The target is a collagen-like protein from Verrucomicrobiae, and the sequence used here may be just one domain of it.

Target sequence: MPFDPALPADGSPLSSAVMRGQLTGLKSLIDALQTILQAQIDGVTTVAPEDPAAVTVSVVGDTLHFTFAIPQGFPGSDGQEGPPGPPGEVSFSDLSDAIAGTSANSDSVAFLGQSADPDYNSSQLQAILDKLDELIGVLRRGGS

The starting design is an 89-residue helical minibinder: SGNHVLSKKQLKQLLRQAKRVLRKNLPPHRAKAAIFAIEIILETAEKYSLTAKLLQQILRDAMAQILADDPKVQKIVLDFIDKFFADNN

Co-folded model of the target and the binder:
């Protein structure tokens, strides 16, 4: 019997046969979820710029299948931006364990944006202290 | 070995870093589409508890095909994927 989340009905007599049938049906569904051993990209198609991006995901046997529909990227429909210049060559700097969630990435901290006054300026010093506290706070709390 | 399953925290970290790499190296429209593909792949990986080895394979294959017309950016993205999974071995 297929799993039916409406069974057993409220107020019905308890039956070990019905309950065993429901637990067996549920186990079969759980086992199907755990049988993915392989995956395959069946294709990537380019679609019109006005069409939405789409991903189709299906399971056939123990194999997960993906099909992607990727819109042709150009400006006209999404904010009138021309293409950026050629991509620069970018390698990862050391993206080590240090950014792995134990402290926040300092990218969220804006530049202070001040130039030093020629003379002591207590308001400028306080702004520096506040920015340092902001930076320390981001690093200590991590991205929790 | 790659037989482990990435945690939800590791999947969020992967997505965050992938967004950064894609946005830095692609025009906005292309980055948006590639990020969407990765989001669905990662949702699927969480739903089916895919192993790190299988998830890496899917990400590499998808990005290789989506970025087939830009070999320089393709290499950057594939290298990122390989490094992320090496660091999370």
């Amino acid at each position: 019997m297929p799993f039916d989340p409406a069974l057993p009905a409220d107020g019905s007599p308890l039956s070990s046969a019905v309950m065993r049938g429901q637990l067996t049906g549920l186990k079969s569904l759980i086992d199907a979820l755990q049988t993915i051993l392989q995956a395959q990209i069946d294709g990537v198609t380019t679609v019109a710029p006005e069409d939405p991006a789409a991903v189709t995901v299906s399971v056939v046997g123990d194999t997960l299948h993906f099909t992607f529909a990727i819109p042709q990227g150009f400006p006209g429909s999404d904010g009138q931006e021309g293409p950026p210049g050629p991509p620069g060559e970018v390698s990862f700097s050391d993206l080590s364990d240090a950014i792995a969630g134990t402290s926040a990435n300092s990218d969220s901290v804006a530049f202070l944006g001040q130039s030093a006054d020629p003379d002591y300026n207590s308001s400028q010093l306080q702004a520096i202290l506040d920015k340092l506290d902001e930076l320390i706070g981001v690093l200590r709390r991590g991205g929790s | 070995s790659g037989n482990h399953v990435l945690s939800k925290k590791q999947l969020k970290q992967l997505l965050r870093q992938a967004k950064r790499v894609l946005r830095k190296n692609l025009p906005p429209h292309r980055a948006k589409a590639a990020i969407f593909a990765i989001e669905i792949i990662l949702e699927t990986a969480e739903k089916y508890s895919l192993t790190a080895k299988l998830l890496q394979q899917i990400l590499r294959d998808a990005m290789a095909q989506i970025l087939a017309d830009d070999p320089k950016v393709q290499k950057i993205v594939l290298d990122f994927i390989d490094k992320f999974f090496a660091d999370n071995n």

The site is a largely hydrophobic surface on the target's strands, including V44, V55, L64, F66, F68 and I70, with loops at its edges. The binder covers it mainly with helices 2 and 3. All structures and binding effects described here are computed, and none is an experimental measurement.

## Mutant 1: F36L

Binder F36, in helix 2, lies across target A53, A54 and V55. Replacing it with leucine is disfavored by the calculation. L36 reaches target A53 and V55 but not A54, and the binder shifts, bringing its A33 against target I70. The broad aromatic ring probably covers these small side chains better than leucine can. The starting design remains the current lead.

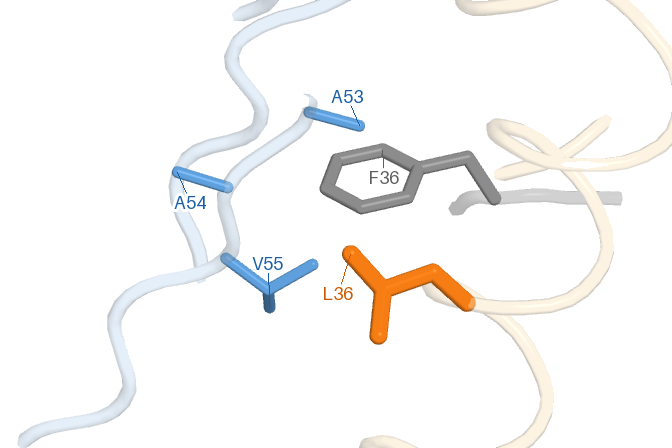
F36L beside target A53, A54 and V55, with the old side chain in gray, the new one in orange and target residues in blue. Here and below, any dashes link polar atoms that lie close in one sampled model; some don't hold up in repeat predictions, and the text doesn't count them.

## Mutant 2: A33I/I58L

Binder A33, in helix 2, grazes target I70 and P71, while I58, in helix 3, rests on target A39 and F66. The pair of substitutions is predicted to be very harmful and is dropped. No reliable bound arrangement emerges, so there are no new contacts to interpret. Extra bulk at 33 or altered branching at 58 could spoil the fit, but the two effects cannot be separated.

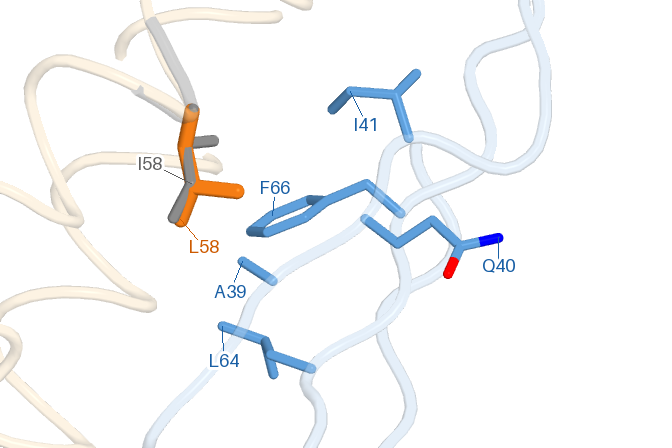
I58L, with the mutant laid onto the earlier design's pose, among target A39, Q40, I41, L64 and F66.

## Mutant 3: Q13M/K32E

Binder Q13, in helix 1, has no lasting contact with the target, and K32, in helix 2, only brushes target D78. The calculation favors this mutant, which becomes the current lead. Neither new side chain holds a target contact, but the binder repositions and its H29 gains a hydrogen bond to the backbone of target P49. The benefit may therefore be indirect, and it cannot be assigned to either substitution alone.

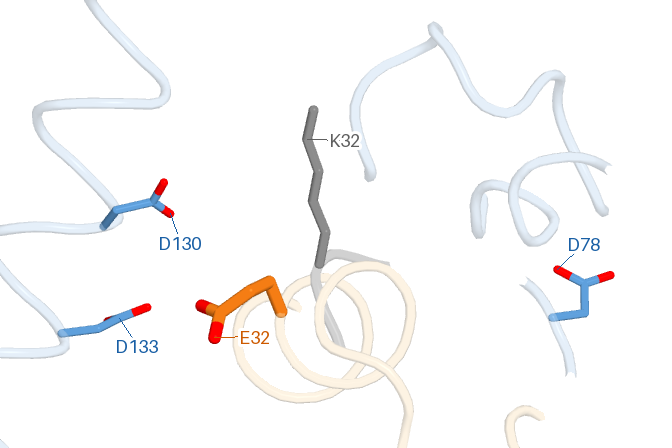
K32E with target D78, D130 and D133.

## Mutant 4: L15K/R20K

Lysines replace binder L15 and R20, two helix 1 residues that do not engage the target. The change is predicted to be harmless, with no gain either. The pose moves, but both lysines stay clear of the interface, which probably explains the indifference. Neither is carried forward.

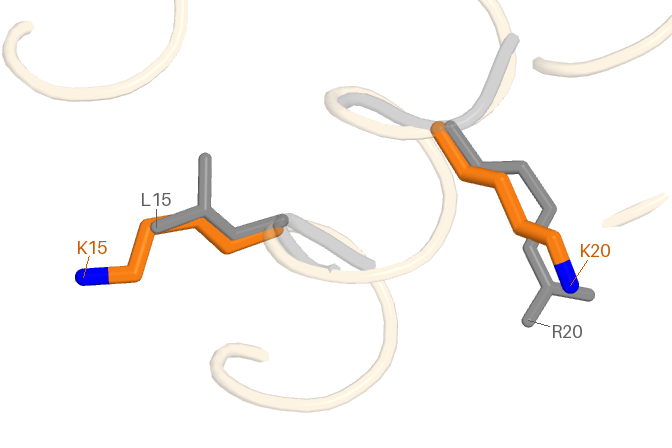
L15K and R20K, with the old binder laid onto the new pose and no target residue close enough to draw.

## Mutant 5: P27G

Binder P27 sits in the loop before helix 2, without a stable target contact. Glycine here is predicted to be helpful and joins the current lead. G27 lightly touches target D78, and binder H29 now packs against target P49. Exchanging rigid proline for flexible glycine may let the start of helix 2 settle more closely against the target's loops.

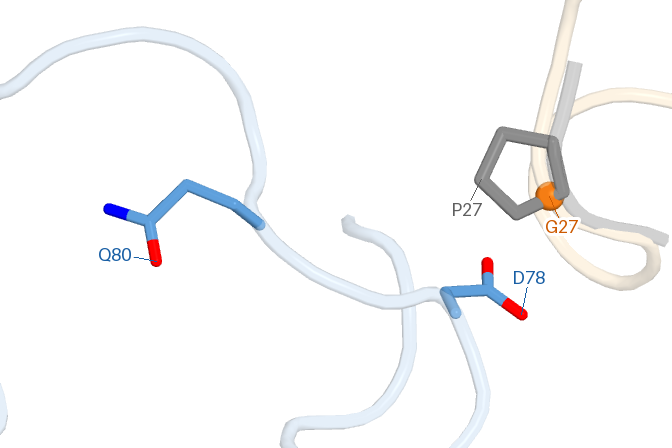
P27G near target D78 and Q80.

## Mutant 6: T44Y/Q65I

Binder T44, in helix 2, sits against target L64 and F66, and Q65, in helix 3, against target I41 and V44. This combination is strongly disfavored by the calculation and is discarded.

Y44 keeps target F66 but trades L64 for V57, while I65 retains the glutamine's partners. The binder shifts, so that its I58 and A62 meet target I41, its A62 and I66 leave target F68, and its A33 leaves target P71. Tyrosine may be too large for the threonine's space, although neither substitution is tested alone.

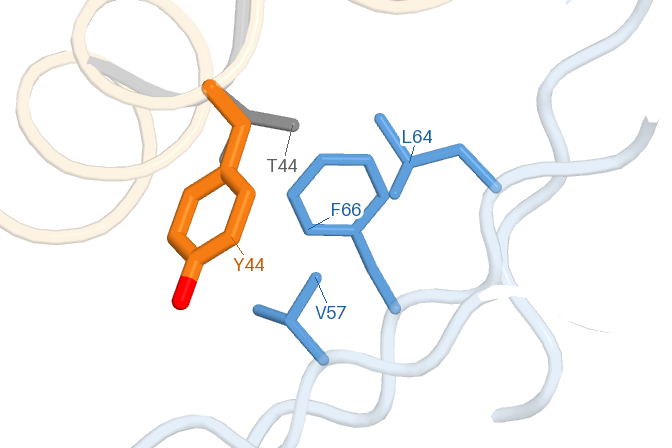
T44Y with target V57, L64 and F66, the old binder laid onto the new pose.

## Mutant 7: I40Y

Binder I40, in helix 2, leans on target V55. Tyrosine in its place is predicted to be harmful, so isoleucine stays. Y40 reaches target V57 as well as V55, but touching more of the target does not ensure a better fit. A compact aliphatic side chain may suit this valine surface better than a long ring with a polar tip.

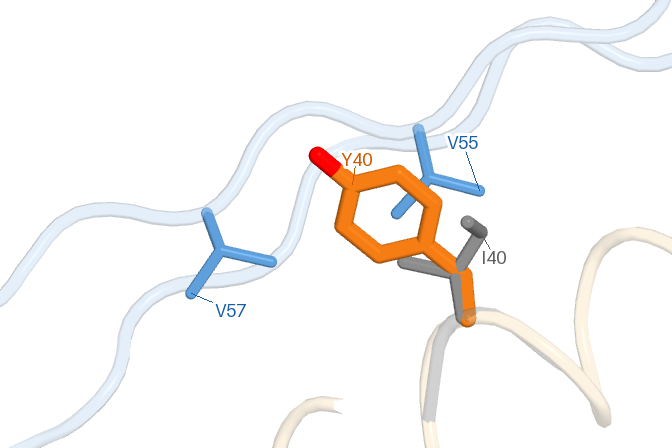
I40Y beside target V55 and V57, the old binder laid onto the new pose.

## Mutant 8: Q65R

Arginine replaces binder Q65, which lies against target I41 and V44. The calculation shows no real preference, and the current lead is unchanged. R65 keeps both partners and donates a hydrogen bond to the backbone of target I41, while binder I66 loses target V44. The gain and the loss may offset each other.

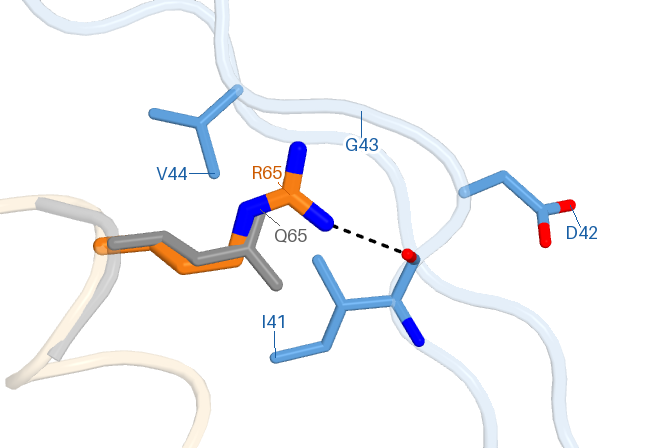
Q65R alongside target I41, D42, G43 and V44.

## Mutant 9: A37V

Binder A37, in helix 2, rests its methyl group on target F68. Enlarging it to valine is disfavored by the calculation and is not kept. V37 contacts both target V55 and F68, but binder I66 comes away from target V44. The branched side chain may act as a wedge, and valine is also generally less suited to a helix than alanine.

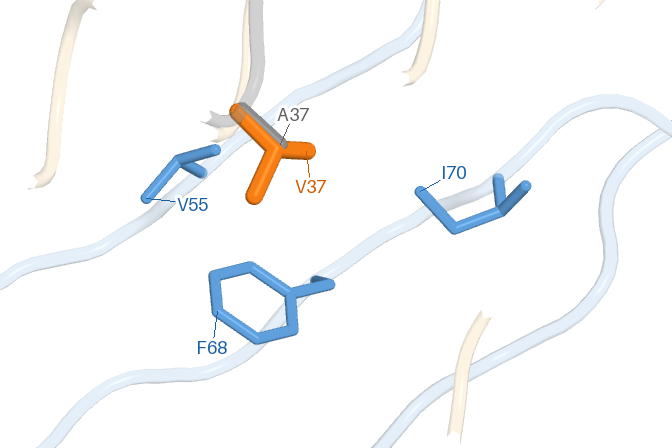
A37V with target V55, F68 and I70, the old binder laid onto the new pose.

## Mutant 10: A34L

Binder A34, in helix 2, makes no consistent contact with the target. Leucine is favored by the calculation, and this mutant becomes the current lead. L34 just reaches target I70, while binder I41 loses its contact with target F66. These changes do not readily explain the gain. Leucine may extend the edge of the hydrophobic patch or improve packing within the binder.

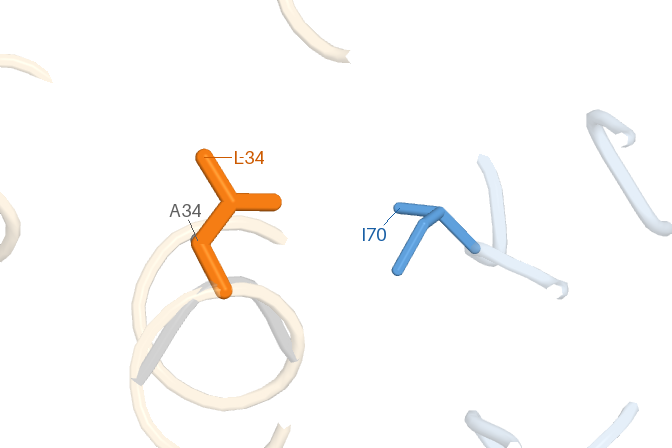
A34L next to target I70, the old binder laid onto the new pose.

## Mutant 11: M13R

Binder M13, introduced earlier in helix 1, has no regular partner on the target. Substituting arginine is predicted to be harmless but no better, so methionine stays. R13 also finds no partner, although the pose shifts. This suggests that the current lead does not depend on methionine in particular.

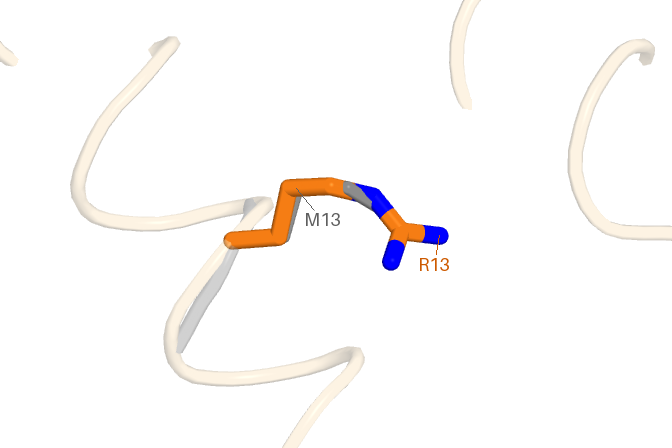
M13R, with the old binder laid onto the new pose and no target residue near enough to show.

## Mutant 12: R20K/Q65A

Binder R20 is off the interface, and Q65 packs against target I41 in the current lead. The double substitution is neither favored nor disfavored by the calculation and is set aside. K20 remains out of contact, A65 only skims target V44, and binder I41 regains target F66. The glutamine's packing appears dispensable, though the restored contact could be compensating.

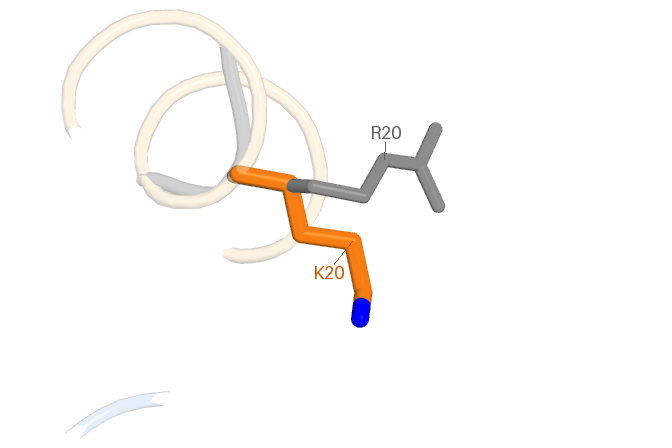
R20K, with the old binder laid onto the new pose and no target residue within drawing range.

## Mutant 13: G27H/I41L

Binder G27 lies at the fringe of target D78, and binder I41, in helix 2, presses on target F68. Together these substitutions are predicted to be harmful, and the current lead stands.

H27 meets target S77, L41 contacts target F66 and F68, and a shift brings binder I58 onto target Q40 and I41. However, binder H29 stops packing against target P49, and the backbones of binder H29 and R30 lose their hydrogen bonds to target D78. Losing this anchor plausibly outweighs the added packing, but either substitution could be responsible.

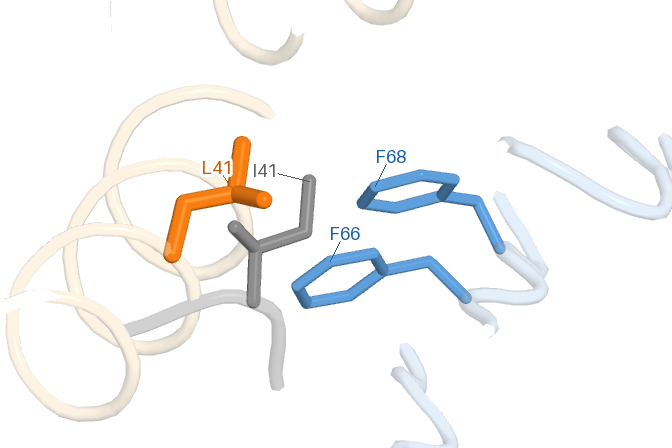
Binder I41L beside target F66 and F68.

## Mutant 14: Q65N

Asparagine shortens binder Q65, the neighbor of target I41, by one methylene. The predicted effect is neutral, and glutamine is retained. The pose shifts, leaving N65 in only faint contact with target I41 and V44. With arginine, alanine and asparagine all tolerated, position 65 seems to contribute little. That makes T44Y the likelier, though unproven, cause of the loss in mutant 6.

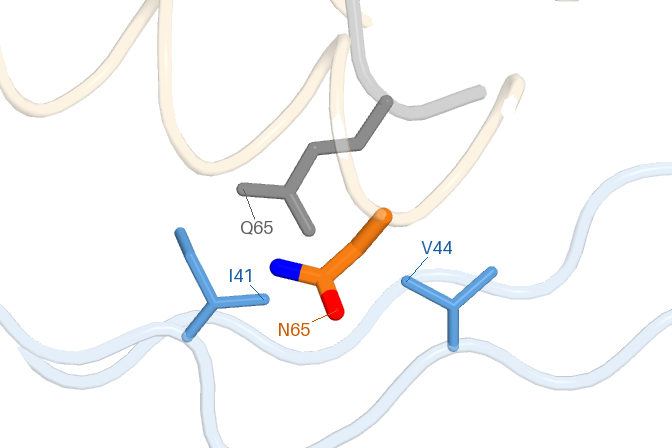
Q65N near target I41 and V44.

## Mutant 15: L34I

Binder L34 has a glancing contact with target I70. Switching to its isomer isoleucine is predicted to be harmless, without improving on the current lead, which keeps leucine. I34 touches the same residue just as lightly in a shifted pose. Hydrophobic bulk may matter more here than exact shape.

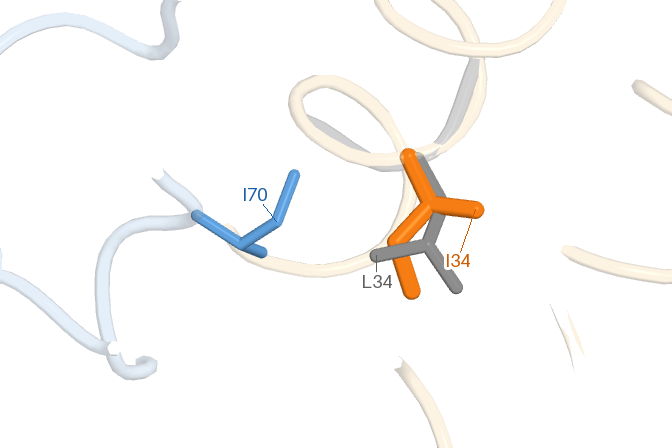
L34I beside target I70, the old binder laid onto the new pose.

## Mutant 16: Q57F

Binder Q57, in helix 3, forms a hydrogen bond with the backbone of target A39. Phenylalanine makes essentially no difference to the calculation and is not adopted. The ring cannot form that bond and only brushes target A39, while the binder moves and its D61 meets target I41. Either the hydrogen bond is worth little or the new packing makes up for it.

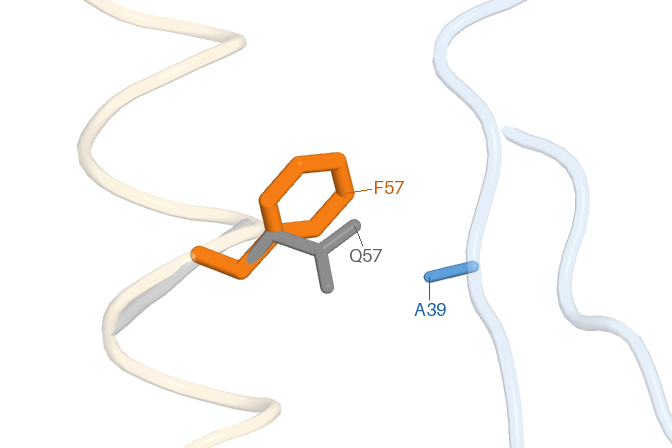
Q57F next to target A39, the old binder laid onto the new pose.

## Mutant 17: A37L/I66V

Binder A37 sits on target F68, and I66, in helix 3, spans target V44, F68 and I70. The calculation disfavors this pair, and it is dropped. L37 spreads over target V55, F68 and I70, but the shorter V66 no longer reaches target F68. The pose shifts, and binder H29 and R30 lose their backbone hydrogen bonds to target D78. Crowding at 37 would agree with the A37V result, although the trimmed side chain at 66 may also contribute.

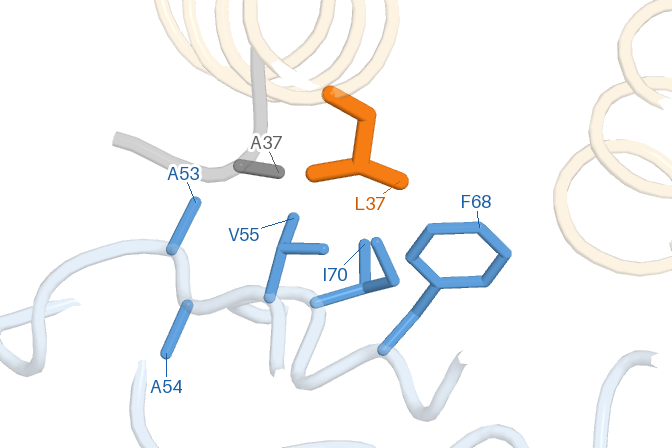
A37L among target A53, A54, V55, F68 and I70.

## The final design

The best design overall is mutant 10, which carries Q13M/P27G/K32E/A34L. It is strongly favored over the starting design by the calculation, and its interface is predicted with confidence.

Final sequence: SGNHVLSKKQLKMLLRQAKRVLRKNLGPHRAEALIFAIEIILETAEKYSLTAKLLQQILRDAMAQILADDPKVQKIVLDFIDKFFADNN

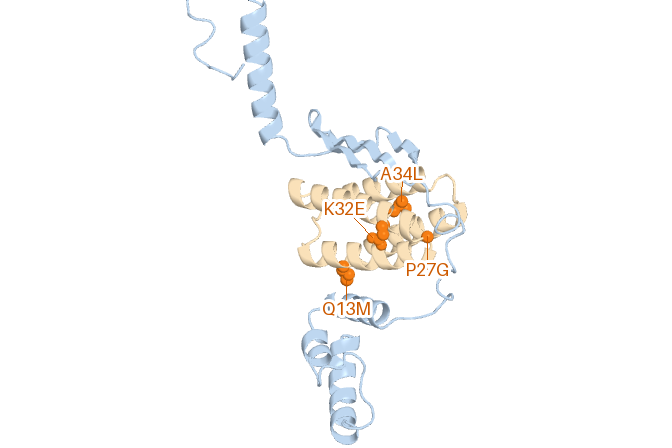
The whole final complex, with the target in pale blue, the binder in pale orange and the side chains that differ from the start as orange spheres.

## What this target wants from a binder

The predictions favor a closely fitted hydrophobic face laid across the target's strands. On binder helix 2, F36 and I40 cover the target's A53 to V55 stretch, A37 and I41 meet target F68, and T44 and Y48 flank target L64. Binder L50 and L54 cover target I36. Further along helix 3, I58 rests on target A39 and F66, while A62 and I66 converge on target F68.

Among the side chains compared, the calculation prefers an aromatic ring at binder position 36, a small alanine at 37 and an aliphatic residue at 40. Keeping binder A33, I41, T44, I58 and I66 also looks prudent, though that evidence comes only from paired substitutions.

The predicted gains come from outside this core. They favor glycine at binder position 27 and a larger aliphatic residue at 34, either leucine or isoleucine, along with the Q13M/K32E pair. Binder positions 13, 15, 20, 57 and 65 appear tolerant. The predictions argue against adding bulk to the center of helix 2 for the sake of extra contacts, and against changes that pull binder H29 and R30 away from the target loops at P49 and D78.